Engineer: The target is thiol reductase thioredoxin from Nocardia arthritidis: MSDLCPVRRWQPDRGWETDMALKSVTNQSFDFDVLASDMPVAVHFYADWSEPCTRIGPILEAIARDYGDQLGVVRLNIDQNPATAKKYGVVDVPTINVYRGGEVVKTIVGAKPKAAIERELSPFIDLP

The starting binder is an antibody Fv: VH: QVQLQESGPGLVAPSQSLSITCTVSGFSLRNRSINWVRQPPGKGLEWLGMIYRLGKTAYNSALKSRLSISKDNSKSQVFLKMNSLHTDDTARYYCARDLNYLLLYWGQGTTLTVSS VL: DIVLTQSPASLSASVGETVTITCRASGNINNNLAWYQQKQGKSPQLLVYSASFLEDGVPSRFSGSGSGTQYSLKINSLQPEDFGSYYCQHNLGYPYTFGGGTKLEIK

Co-folded model of the target and the binder:
């Protein structure tokens, strides 16, 4: 399986900016933002140091914009929030866990094409 | 159409209790979180708290001991209660619906005056 | 709790000018920052979310930027309808907090 890695540049006044629309969660906010939600919530576990060689961020941003009233979509930096990453056994990035009712109901590990991500998440989105 | 409308007593004496009601339409409280925000006259916005669709709450840390948020899904109403009122609690009180952690839909607000 | 410090507290400008409002957070909020506009006598309206993304219907003369603890709202080519108050707000965990606000007045 081959994944394309988008070219990114350091920008002095913006850092490593991809236009990341997704809300970030932390060890302290996770219970309220993810586990307490009755709407399913997809959590993108990521790390800055890996220079995301994936297209998962933009894919999830589009889903959050289109379906954010059916599926919550947030991101968690595993280096800044190691307790949560360890609690859920997240060892590889990118990883997406979907939470419903406080429990993991779907795990997607690794970089995957847009169509595969959408197929995996489609049970949580009420498509026409 | 999503709509939120606040109603309350208007004028209350110090040390008494406040109850403000947010009545919603165009969506179900079973499916959405509601936030409360206030604005004293001529001053900025202050987040008060929120209630999740299943009833879990979070509150402004400085006001937590005096605040309670509850709801009645069947009446499409959310209630803000505040005890031990001070004149500094004079403000316009808003309810707002959360959309993916953002305050997108706001009511018009209702004014509370706390005066002797 | 995260404290948001907005500056300036008030600002006078003419139609056609470009202005910048800043918001500094007491800790890293990881781009969990929104900007709201409040016109006199009206409820606040969302302009920008996640630091730099415009809400639908917001004119492109508005732009948000920043990261970490430092954030800005820029309004290019001010129009008469842009005068009012502006608030930053973080949504990194509870409690959420607002900045103190910036009142933008016509000169």
């Amino acid at each position: 399986m081959s994944d394309l890695c988008p070219v990114r540049r350091w920008q002095p006044d913006r850092g490593w900016e991809t236009d990341m629309a997704l809300k970030s969660v932390t060890n302290q906010s996770f219970d309220f933002d993810v586990l307490a939600s009755d709407m399913p919530v997809a959590v993108h576990f990521y790390a800055d140091w890996s220079e995301p060689c994936t297209r998962i961020g933009p894919i999830l941003e589009a889903i959050a914009r289109d379906y954010g009233d059916q599926l919550g979509v947030v991101r968690l930096n595993i280096d800044q929030n190691p307790a949560t990453a360890k609690k859920y056994g997240v060892v590889d990035v990118p990883t997406i866990n979907v939470y419903r009712g406080g429990e993991v109901v779907k795990t997607i590990v690794g970089a995957k094409p847009k169509a595969a991500i959408e197929r995996e998440l489609s049970p949580f989105i009420d498509l026409p | 159409q999503v709509q939120l409308q606040e109603s309350g007593p208007g004028l209350v004496a110090p040390s008494q209790s406040l109850s403000i009601t947010c009545t919603v339409s165009g969506f179900s409280l079973r499916n959405r979180s509601i936030n409360w925000v206030r604005q004293p006259p001529g001053k900025g916005l202050e987040w008060l708290g929120m209630i999740y669709r299943l009833g879990k709450t979070a509150y402004n840390s400085a006001l937590k001991s005096r605040l309670s948020i509850s709801k009645d899904n069947s009446k499409s109403q959310v209630f803000l209660k505040m005890n031990s009122l001070h004149t500094d609690d004079t403000a316009r009180y808003y309810c707002a619906r959360d959309l993916n952690y953002l305050l997108l839909y706001w009511g018009q607000g209702t004014t509370l005056t706390v005066s002797s | 709790d995260i404290v948001l410090t907005q500056s300036p507290a008030s600002l006078s400008a003419s139609v056609g000018e470009t202005v910048t409002i800043t918001c500094r957070a007491s800790g890293n909020i990881n781009n969990n920052l929104a900007w709201y506009q409040q016109k006199q006598g009206k409820s606040p309206q969302l302009l920008v979310y996640s630091a730099s993304f415009l809400e639908d219907g917001v004119p492109s003369r508005f732009s948000g930027s920043g990261s970490g603890t430092q954030y800005s709202l820029k309004i290019n080519s001010l129009q008469p309808e842009d005068f009012g108050s502006y608030y930053c707000q973080h949504n990194l965990g509870y409690p959420y907090t607002f900045g103190g606000g910036t009142k933008l007045e016509i000169k």

Where does it sit?

Analyst: In the model, the light chain covers the target from Asp19 to Thr26 and reaches Phe32. The heavy chain meets the target's Phe32 to Asp38 stretch and Asp69, with heavy-chain Tyr101 lying against target Lys23, Asp33 and Val74. Numbering runs sequentially along each chain and follows no antibody scheme. All structures and binding effects here are computed, and would need experiments to confirm them.

Engineer: Does light-chain p.Ser50Val improve binding to the target?

Analyst: Yes, predicted binding improves greatly. In CDR-L2, the serine rests on target Ala21 and hydrogen-bonds to its backbone. Valine gives up that bond and sits against target Leu22, which suggests that this nonpolar patch suits a small hydrophobic group better than a hydroxyl. The variant becomes the parent, the design on which further edits are made.

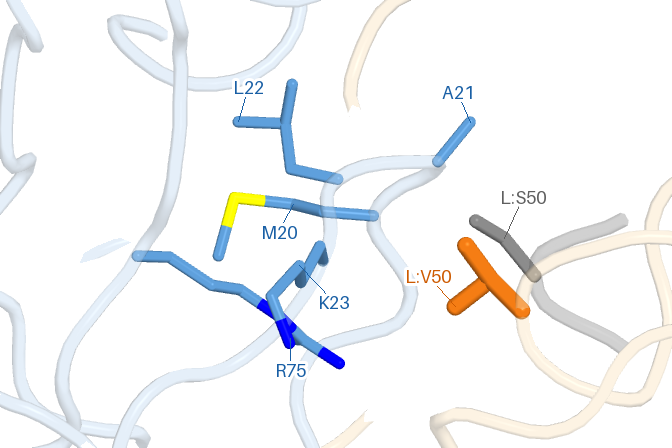
Light-chain p.Ser50Val near target Ala21 and Leu22, with the old side chain gray, the new one orange and target residues blue. The close-ups each come from a single predicted structure, whose polar contacts are dashed; the description keeps to bonds found in a majority of the models.

Engineer: What is the expected affinity change for light-chain p.Leu92Pro + p.Gly93Arg?

Analyst: A large predicted decrease, so the parent stays. In CDR-L3, Leu92 touches target Ser29, and the Gly93 backbone hydrogen-bonds to target Asp33. The variant cannot be placed reliably, so its contacts are unknown. Proline restricts the backbone and arginine adds bulk, and either might upset this loop.

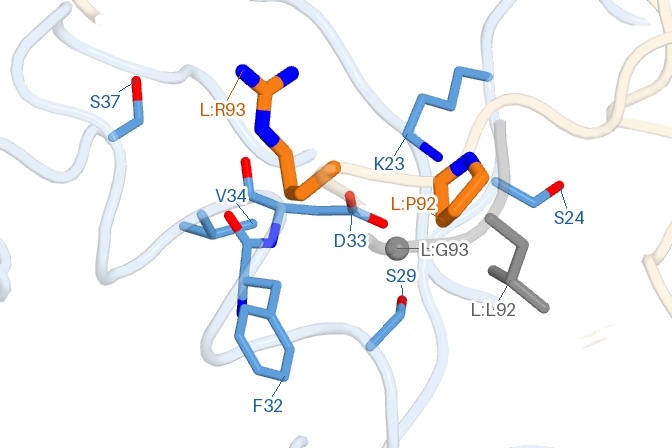
Light-chain p.Leu92Pro + p.Gly93Arg, laid onto the parent's pose beside target Ser29, Phe32 and Asp33.

Engineer: Does heavy-chain p.Leu99Asn + p.Asn100His give the target a stronger partner than the parent?

Analyst: No, a weaker one is predicted, and neither edit is kept. In CDR-H3, Leu99 lies against target Gly68 and Asp69, whereas Asn99 finds no lasting contact. His100 keeps the hydrogen bond to the target's Val73 backbone but shifts from Gly68 to Ala64, Gly72 and Val73. Heavy-chain Arg97 loses its salt bridge to target Asp69, while heavy-chain Arg53 gains one to Asp38. Loosening around target Gly68 and Asp69 may be the cost, though neither edit can be singled out.

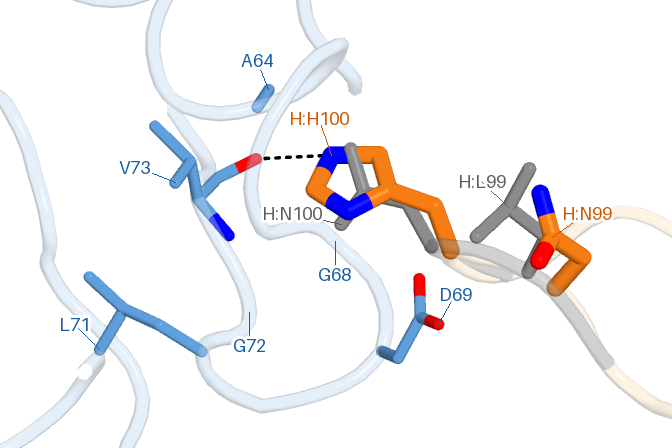
Heavy-chain p.Leu99Asn + p.Asn100His with target Ala64, Gly68, Asp69 and Val73.

Engineer: Suppose heavy-chain p.Arg53Asn is introduced. What happens to binding?

Analyst: Little change is expected, and the parent stays. This CDR-H2 arginine leans on target Asp38 and hydrogen-bonds to its backbone. Asparagine still touches Asp38 but lacks the bond, and heavy-chain Tyr52 loses its own contact there. The positive charge appears dispensable despite the nearby acid.

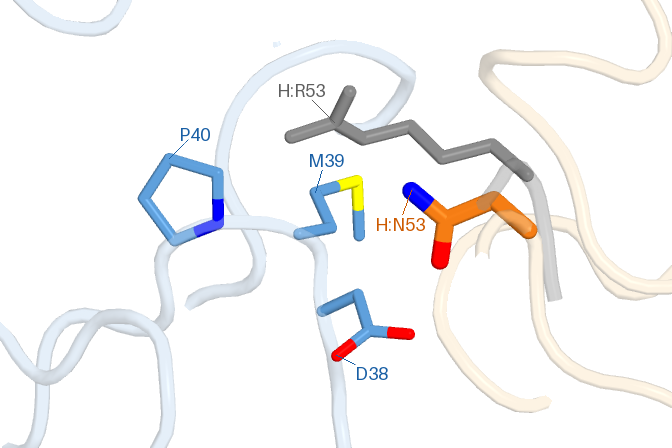
Heavy-chain p.Arg53Asn beside target Asp38, Met39 and Pro40.

Engineer: Assess whether heavy-chain p.Tyr52Asn + light-chain p.Asn31Glu damages binding.

Analyst: It does; modelled binding suffers badly, and the pair is dropped. Heavy-chain Tyr52 covers target Ser37 and Asp38 and bonds to the Phe32 backbone, while asparagine offers only a hydrogen bond to the Ala36 backbone. Light-chain position 31 in CDR-L1, previously without a stable contact, gains a salt bridge to target Arg75. Other losses include the links from heavy-chain Arg97 to target Asp69 and from light-chain Gly93 to target Asp33. Removing the aromatic ring is a plausible cause, but the glutamate could contribute.

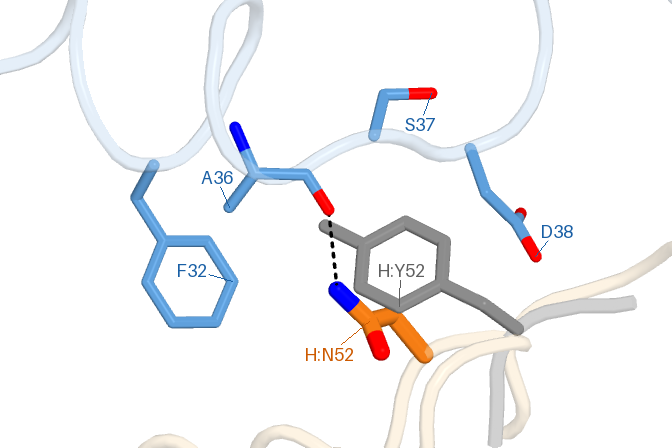
Heavy-chain p.Tyr52Asn with target Phe32, Ala36, Ser37 and Asp38.

Engineer: Does heavy-chain p.Asn100Ile improve binding?

Analyst: No, it makes predicted binding far worse, so asparagine stays. Asn100 nestles against target Gly68 and hydrogen-bonds to the Val73 backbone. The variant has no dependable pose to inspect. Isoleucine is branched and its side chain cannot hydrogen-bond, so it probably fits this exposed target backbone poorly.

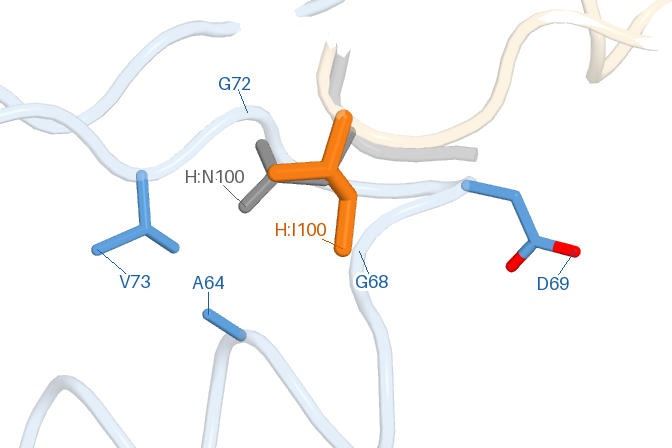
Heavy-chain p.Asn100Ile, laid onto the parent's pose near target Gly68 and Val73.

Engineer: What affinity change is expected for heavy-chain p.Leu54Tyr + light-chain p.Gly93Leu?

Analyst: A decrease is predicted, and the parent is retained. Heavy-chain Tyr54 still touches target Asp38, but without the backbone hydrogen bond that leucine makes. Light-chain Leu93 trades glycine's backbone bond to target Asp33 for contact with Gln28 and Ser29. Light-chain Leu92 leaves target Ser29 and bonds to Lys23, and light-chain Tyr96 bonds to Asp33. These gains apparently fail to repay the losses, and either edit could be responsible.

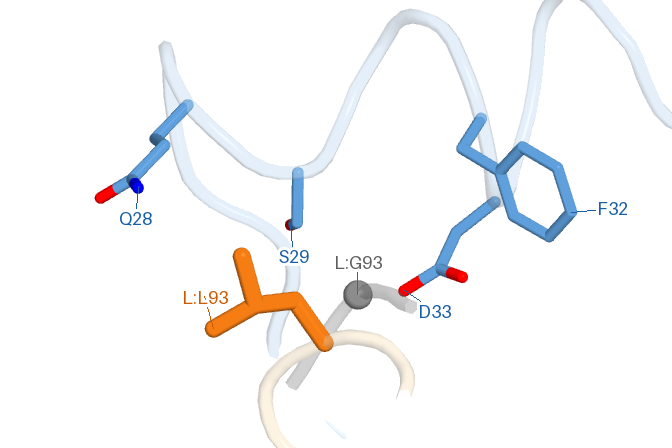
Light-chain p.Gly93Leu with target Gln28, Ser29, Phe32 and Asp33.

Engineer: Would light-chain p.Gly93Asn give the target a stronger partner?

Analyst: No, the computed partner is weaker, and glycine stays. Asparagine only grazes target Ser29 and Asp33. The backbone bond to Asp33 disappears, as does the contact between light-chain Leu92 and target Ser29. This lone edit suggests that a side chain here, even a polar one, keeps the loop from settling close to the target.

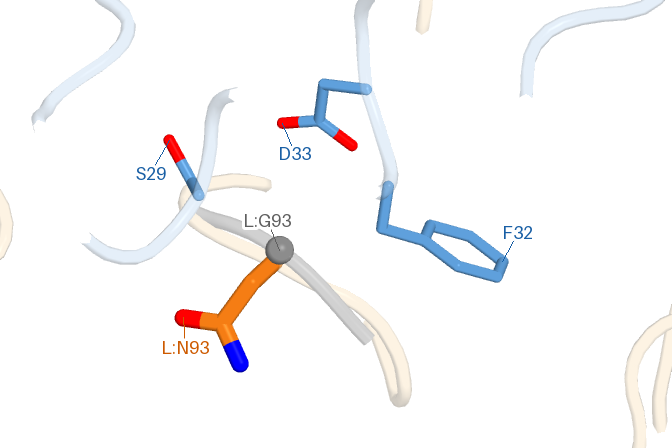
Light-chain p.Gly93Asn beside target Ser29, Phe32 and Asp33.

Engineer: Suppose the binder carries light-chain p.Tyr94Arg. What happens?

Analyst: Predicted binding hardly moves, so the edit is not carried forward. The CDR-L3 tyrosine just brushes target Phe32, whereas arginine forms a salt bridge with Asp33. Heavy-chain Tyr52 meanwhile loses contact with target Ser37. Charged groups must shed water to pair, which may be why the new bridge brings no net gain.

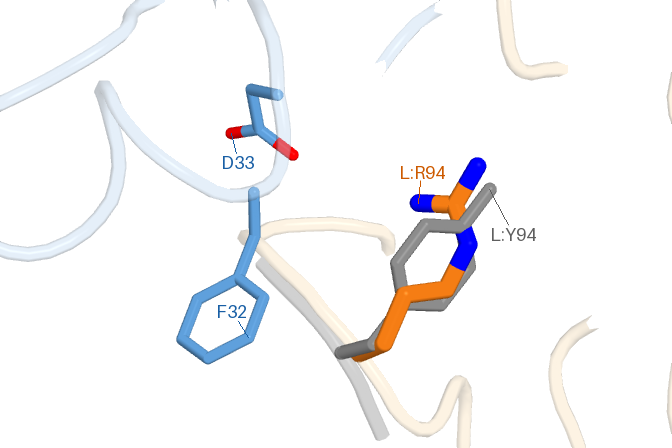
Light-chain p.Tyr94Arg next to target Phe32 and Asp33.

Engineer: Assess whether heavy-chain p.Asp98Trp harms binding.

Analyst: It doesn't; predicted binding improves, and this variant becomes the parent. The CDR-H3 aspartate has no persistent target contact, and tryptophan only skims target Asp69, so direct contact explains little. Elsewhere, heavy-chain Asn100 gains a backbone-to-backbone bond with target Gly68, light-chain Asn32 bonds to target Ser24, and light-chain Leu92 reaches target Thr26. The benefit may come from better seating of the loops, or from removing a negative charge near target Asp69.

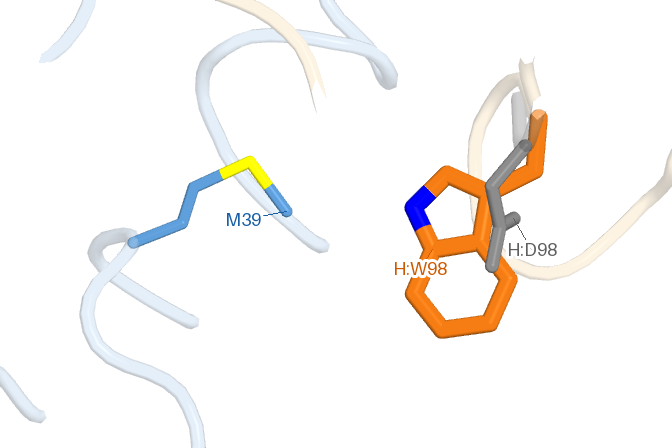
Heavy-chain p.Asp98Trp shown with target Met39.

Engineer: Does light-chain p.Asn30Leu improve binding?

Analyst: No, it is roughly neutral in the prediction, and the parent stands. In CDR-L1, Asn30 bonds through its backbone to target Ser24. Leucine makes only glancing contact with Ser24 and Thr26, and light-chain Asn32 loses a hydrogen bond to Ser24. These particular bonds seem to matter little.

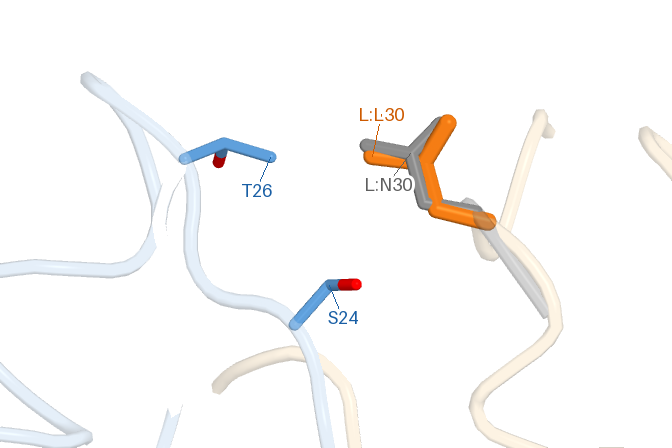
Light-chain p.Asn30Leu near target Ser24 and Thr26.

Engineer: What is the expected affinity change for heavy-chain p.Tyr52Phe + p.Arg53Asn?

Analyst: A predicted increase, and both edits pass into the new parent. Phenylalanine covers target Ser37 and Asp38 as tyrosine does. Position 53 stays against target Met39, but where arginine bonds to the Asp38 backbone, asparagine bonds to Asp38 through its own backbone. Heavy-chain Asn31 gains a hydrogen bond to target Gln70, and heavy-chain Arg97 and Asn100 settle against target Asp69 and Val73, respectively. Since p.Arg53Asn alone is neutral in an earlier parent, removing the hydroxyl or combining the edits may be what helps, but no variant isolates p.Tyr52Phe.

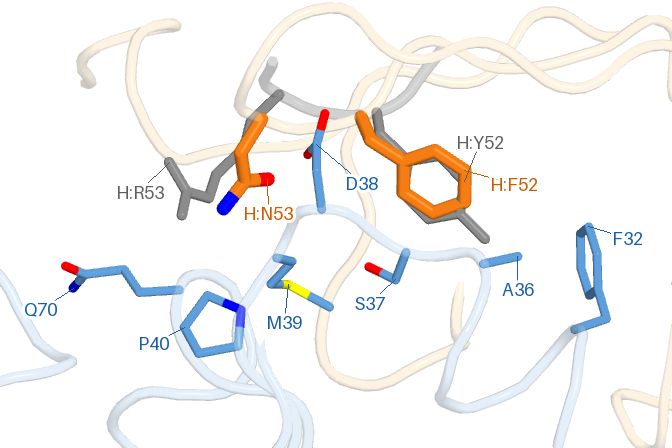
Heavy-chain p.Tyr52Phe + p.Arg53Asn with target Ser37, Asp38, Met39 and Gln70.

Engineer: Does heavy-chain p.Asn31Gln + p.Phe52Thr make a stronger partner than this parent?

Analyst: No, a much weaker one in the model, so both are set aside. Asn31 in CDR-H1 hydrogen-bonds to target Gln70 and Asp126, and Phe52 rests on target Ser37 and Asp38. Neither replacement holds a contact. The backbone bonds from heavy-chain Asn53, Leu54 and Gly55 to target Asp38 also vanish. Both variants that remove the ring at position 52 fare very poorly, suggesting that it supports CDR-H2, although each carries another edit.

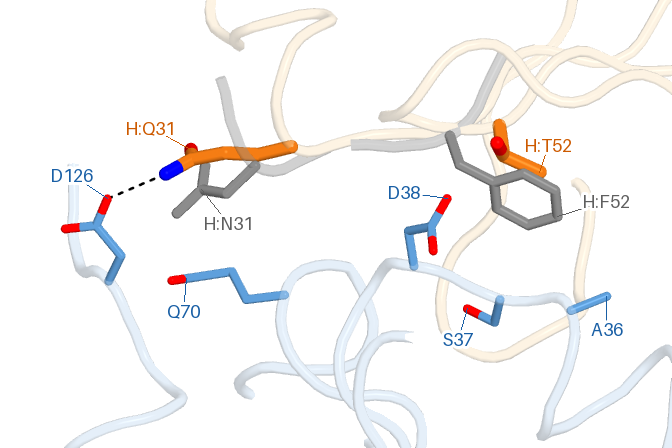
Heavy-chain p.Asn31Gln + p.Phe52Thr with target Ser37, Asp38, Gln70 and Asp126.

Engineer: Suppose heavy-chain p.Leu54Ile goes in. What happens to binding?

Analyst: It is expected to weaken, and leucine stays. Isoleucine still touches target Asp38 but loses leucine's backbone bond to it. Heavy-chain Asn53 also loses its bond to Asp38 and its contact with Met39, and heavy-chain Asn31 lets go of target Gln70. Branching closer to the backbone may distort the loop around the aspartate.

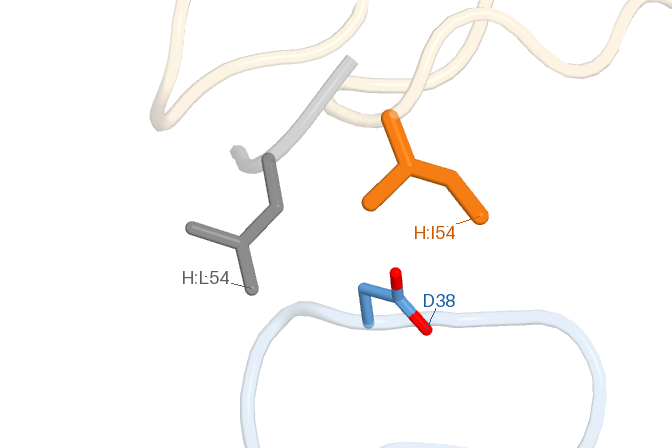
Heavy-chain p.Leu54Ile beside target Asp38.

Engineer: Assess whether light-chain p.Gly93Val damages binding.

Analyst: It does; computed binding suffers, and the parent is unchanged. Valine loses the backbone bond to target Asp33 and takes over the Ser29 contact from light-chain Leu92, which gains a backbone bond to target Lys23. Every variant replacing this glycine does worse, consistent with a need for its small size or flexibility.

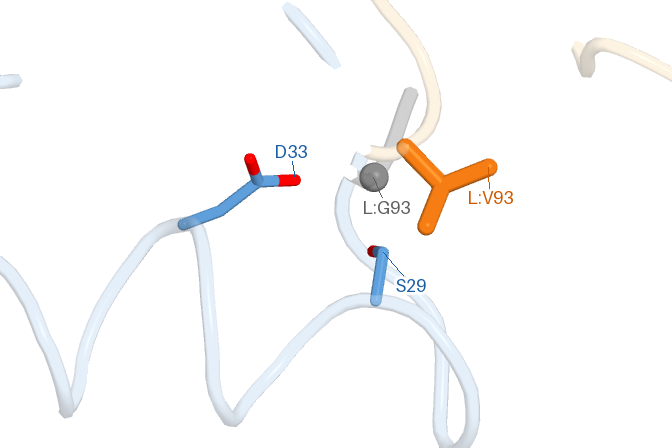
Light-chain p.Gly93Val near target Ser29 and Asp33.

Engineer: Does light-chain p.Tyr96Pro improve binding?

Analyst: No, predicted binding is worse, so tyrosine stays. Its ring in CDR-L3 meets target Phe32, and it hydrogen-bonds to Asp33, while proline maintains neither contact. Heavy-chain hydrogen bonds to target Gln70 and Asp38 are lost too. Tyrosine probably suits this spot because it can serve both an aromatic and an acidic neighbour.

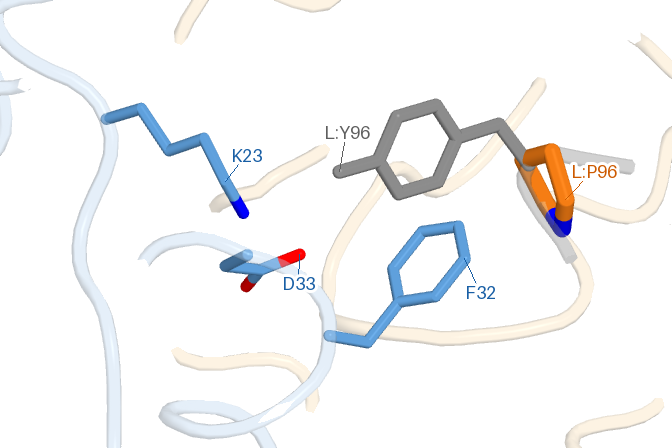
Light-chain p.Tyr96Pro with target Lys23, Phe32 and Asp33.

Engineer: Which design is best overall?

Analyst: The one carrying light-chain p.Ser50Val and heavy-chain p.Tyr52Phe + p.Arg53Asn + p.Asp98Trp. It is predicted to bind far better than the start, and its interface is modelled with confidence. Its sequence is: VH: QVQLQESGPGLVAPSQSLSITCTVSGFSLRNRSINWVRQPPGKGLEWLGMIFNLGKTAYNSALKSRLSISKDNSKSQVFLKMNSLHTDDTARYYCARWLNYLLLYWGQGTTLTVSS VL: DIVLTQSPASLSASVGETVTITCRASGNINNNLAWYQQKQGKSPQLLVYVASFLEDGVPSRFSGSGSGTQYSLKINSLQPEDFGSYYCQHNLGYPYTFGGGTKLEIK

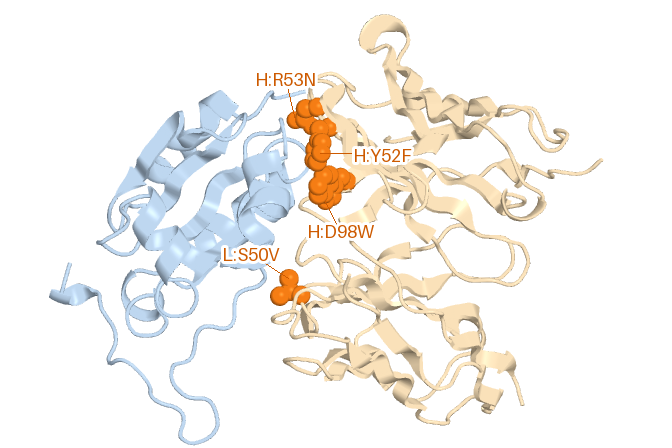
The whole final complex, with the target pale blue, the binder pale orange and side chains that differ from the start as orange spheres.

Engineer: What does this target want from a binder?

Analyst: On the light chain, the predictions favor a small hydrophobic residue, valine, at position 50 against target Ala21 and Leu22. They also favor glycine at 93, whose backbone reaches target Asp33, and tyrosine at 96 against target Phe32 and Asp33. Light-chain positions 30 and 94 tolerate the replacements tried.

On the heavy chain, they favor an aromatic ring at 52 and leucine at 54, with the backbone of positions 53 to 56 bonding to target Asp38. In CDR-H3, they favor tryptophan over aspartate at 98, and keeping Arg97, Leu99 and the small, polar Asn100 along target Gly68, Asp69 and Val73. Heavy-chain Tyr101 also sits in the interface, though no variant tests it.

The predictions argue against adding a side chain at light-chain 93, putting proline at light-chain 96 or isoleucine at heavy-chain 54 or 100, and probably against losing the ring at heavy-chain 52. No variant that adds a salt bridge improves on its parent, so preserving the loops' close fit looks more useful here than adding charge pairs.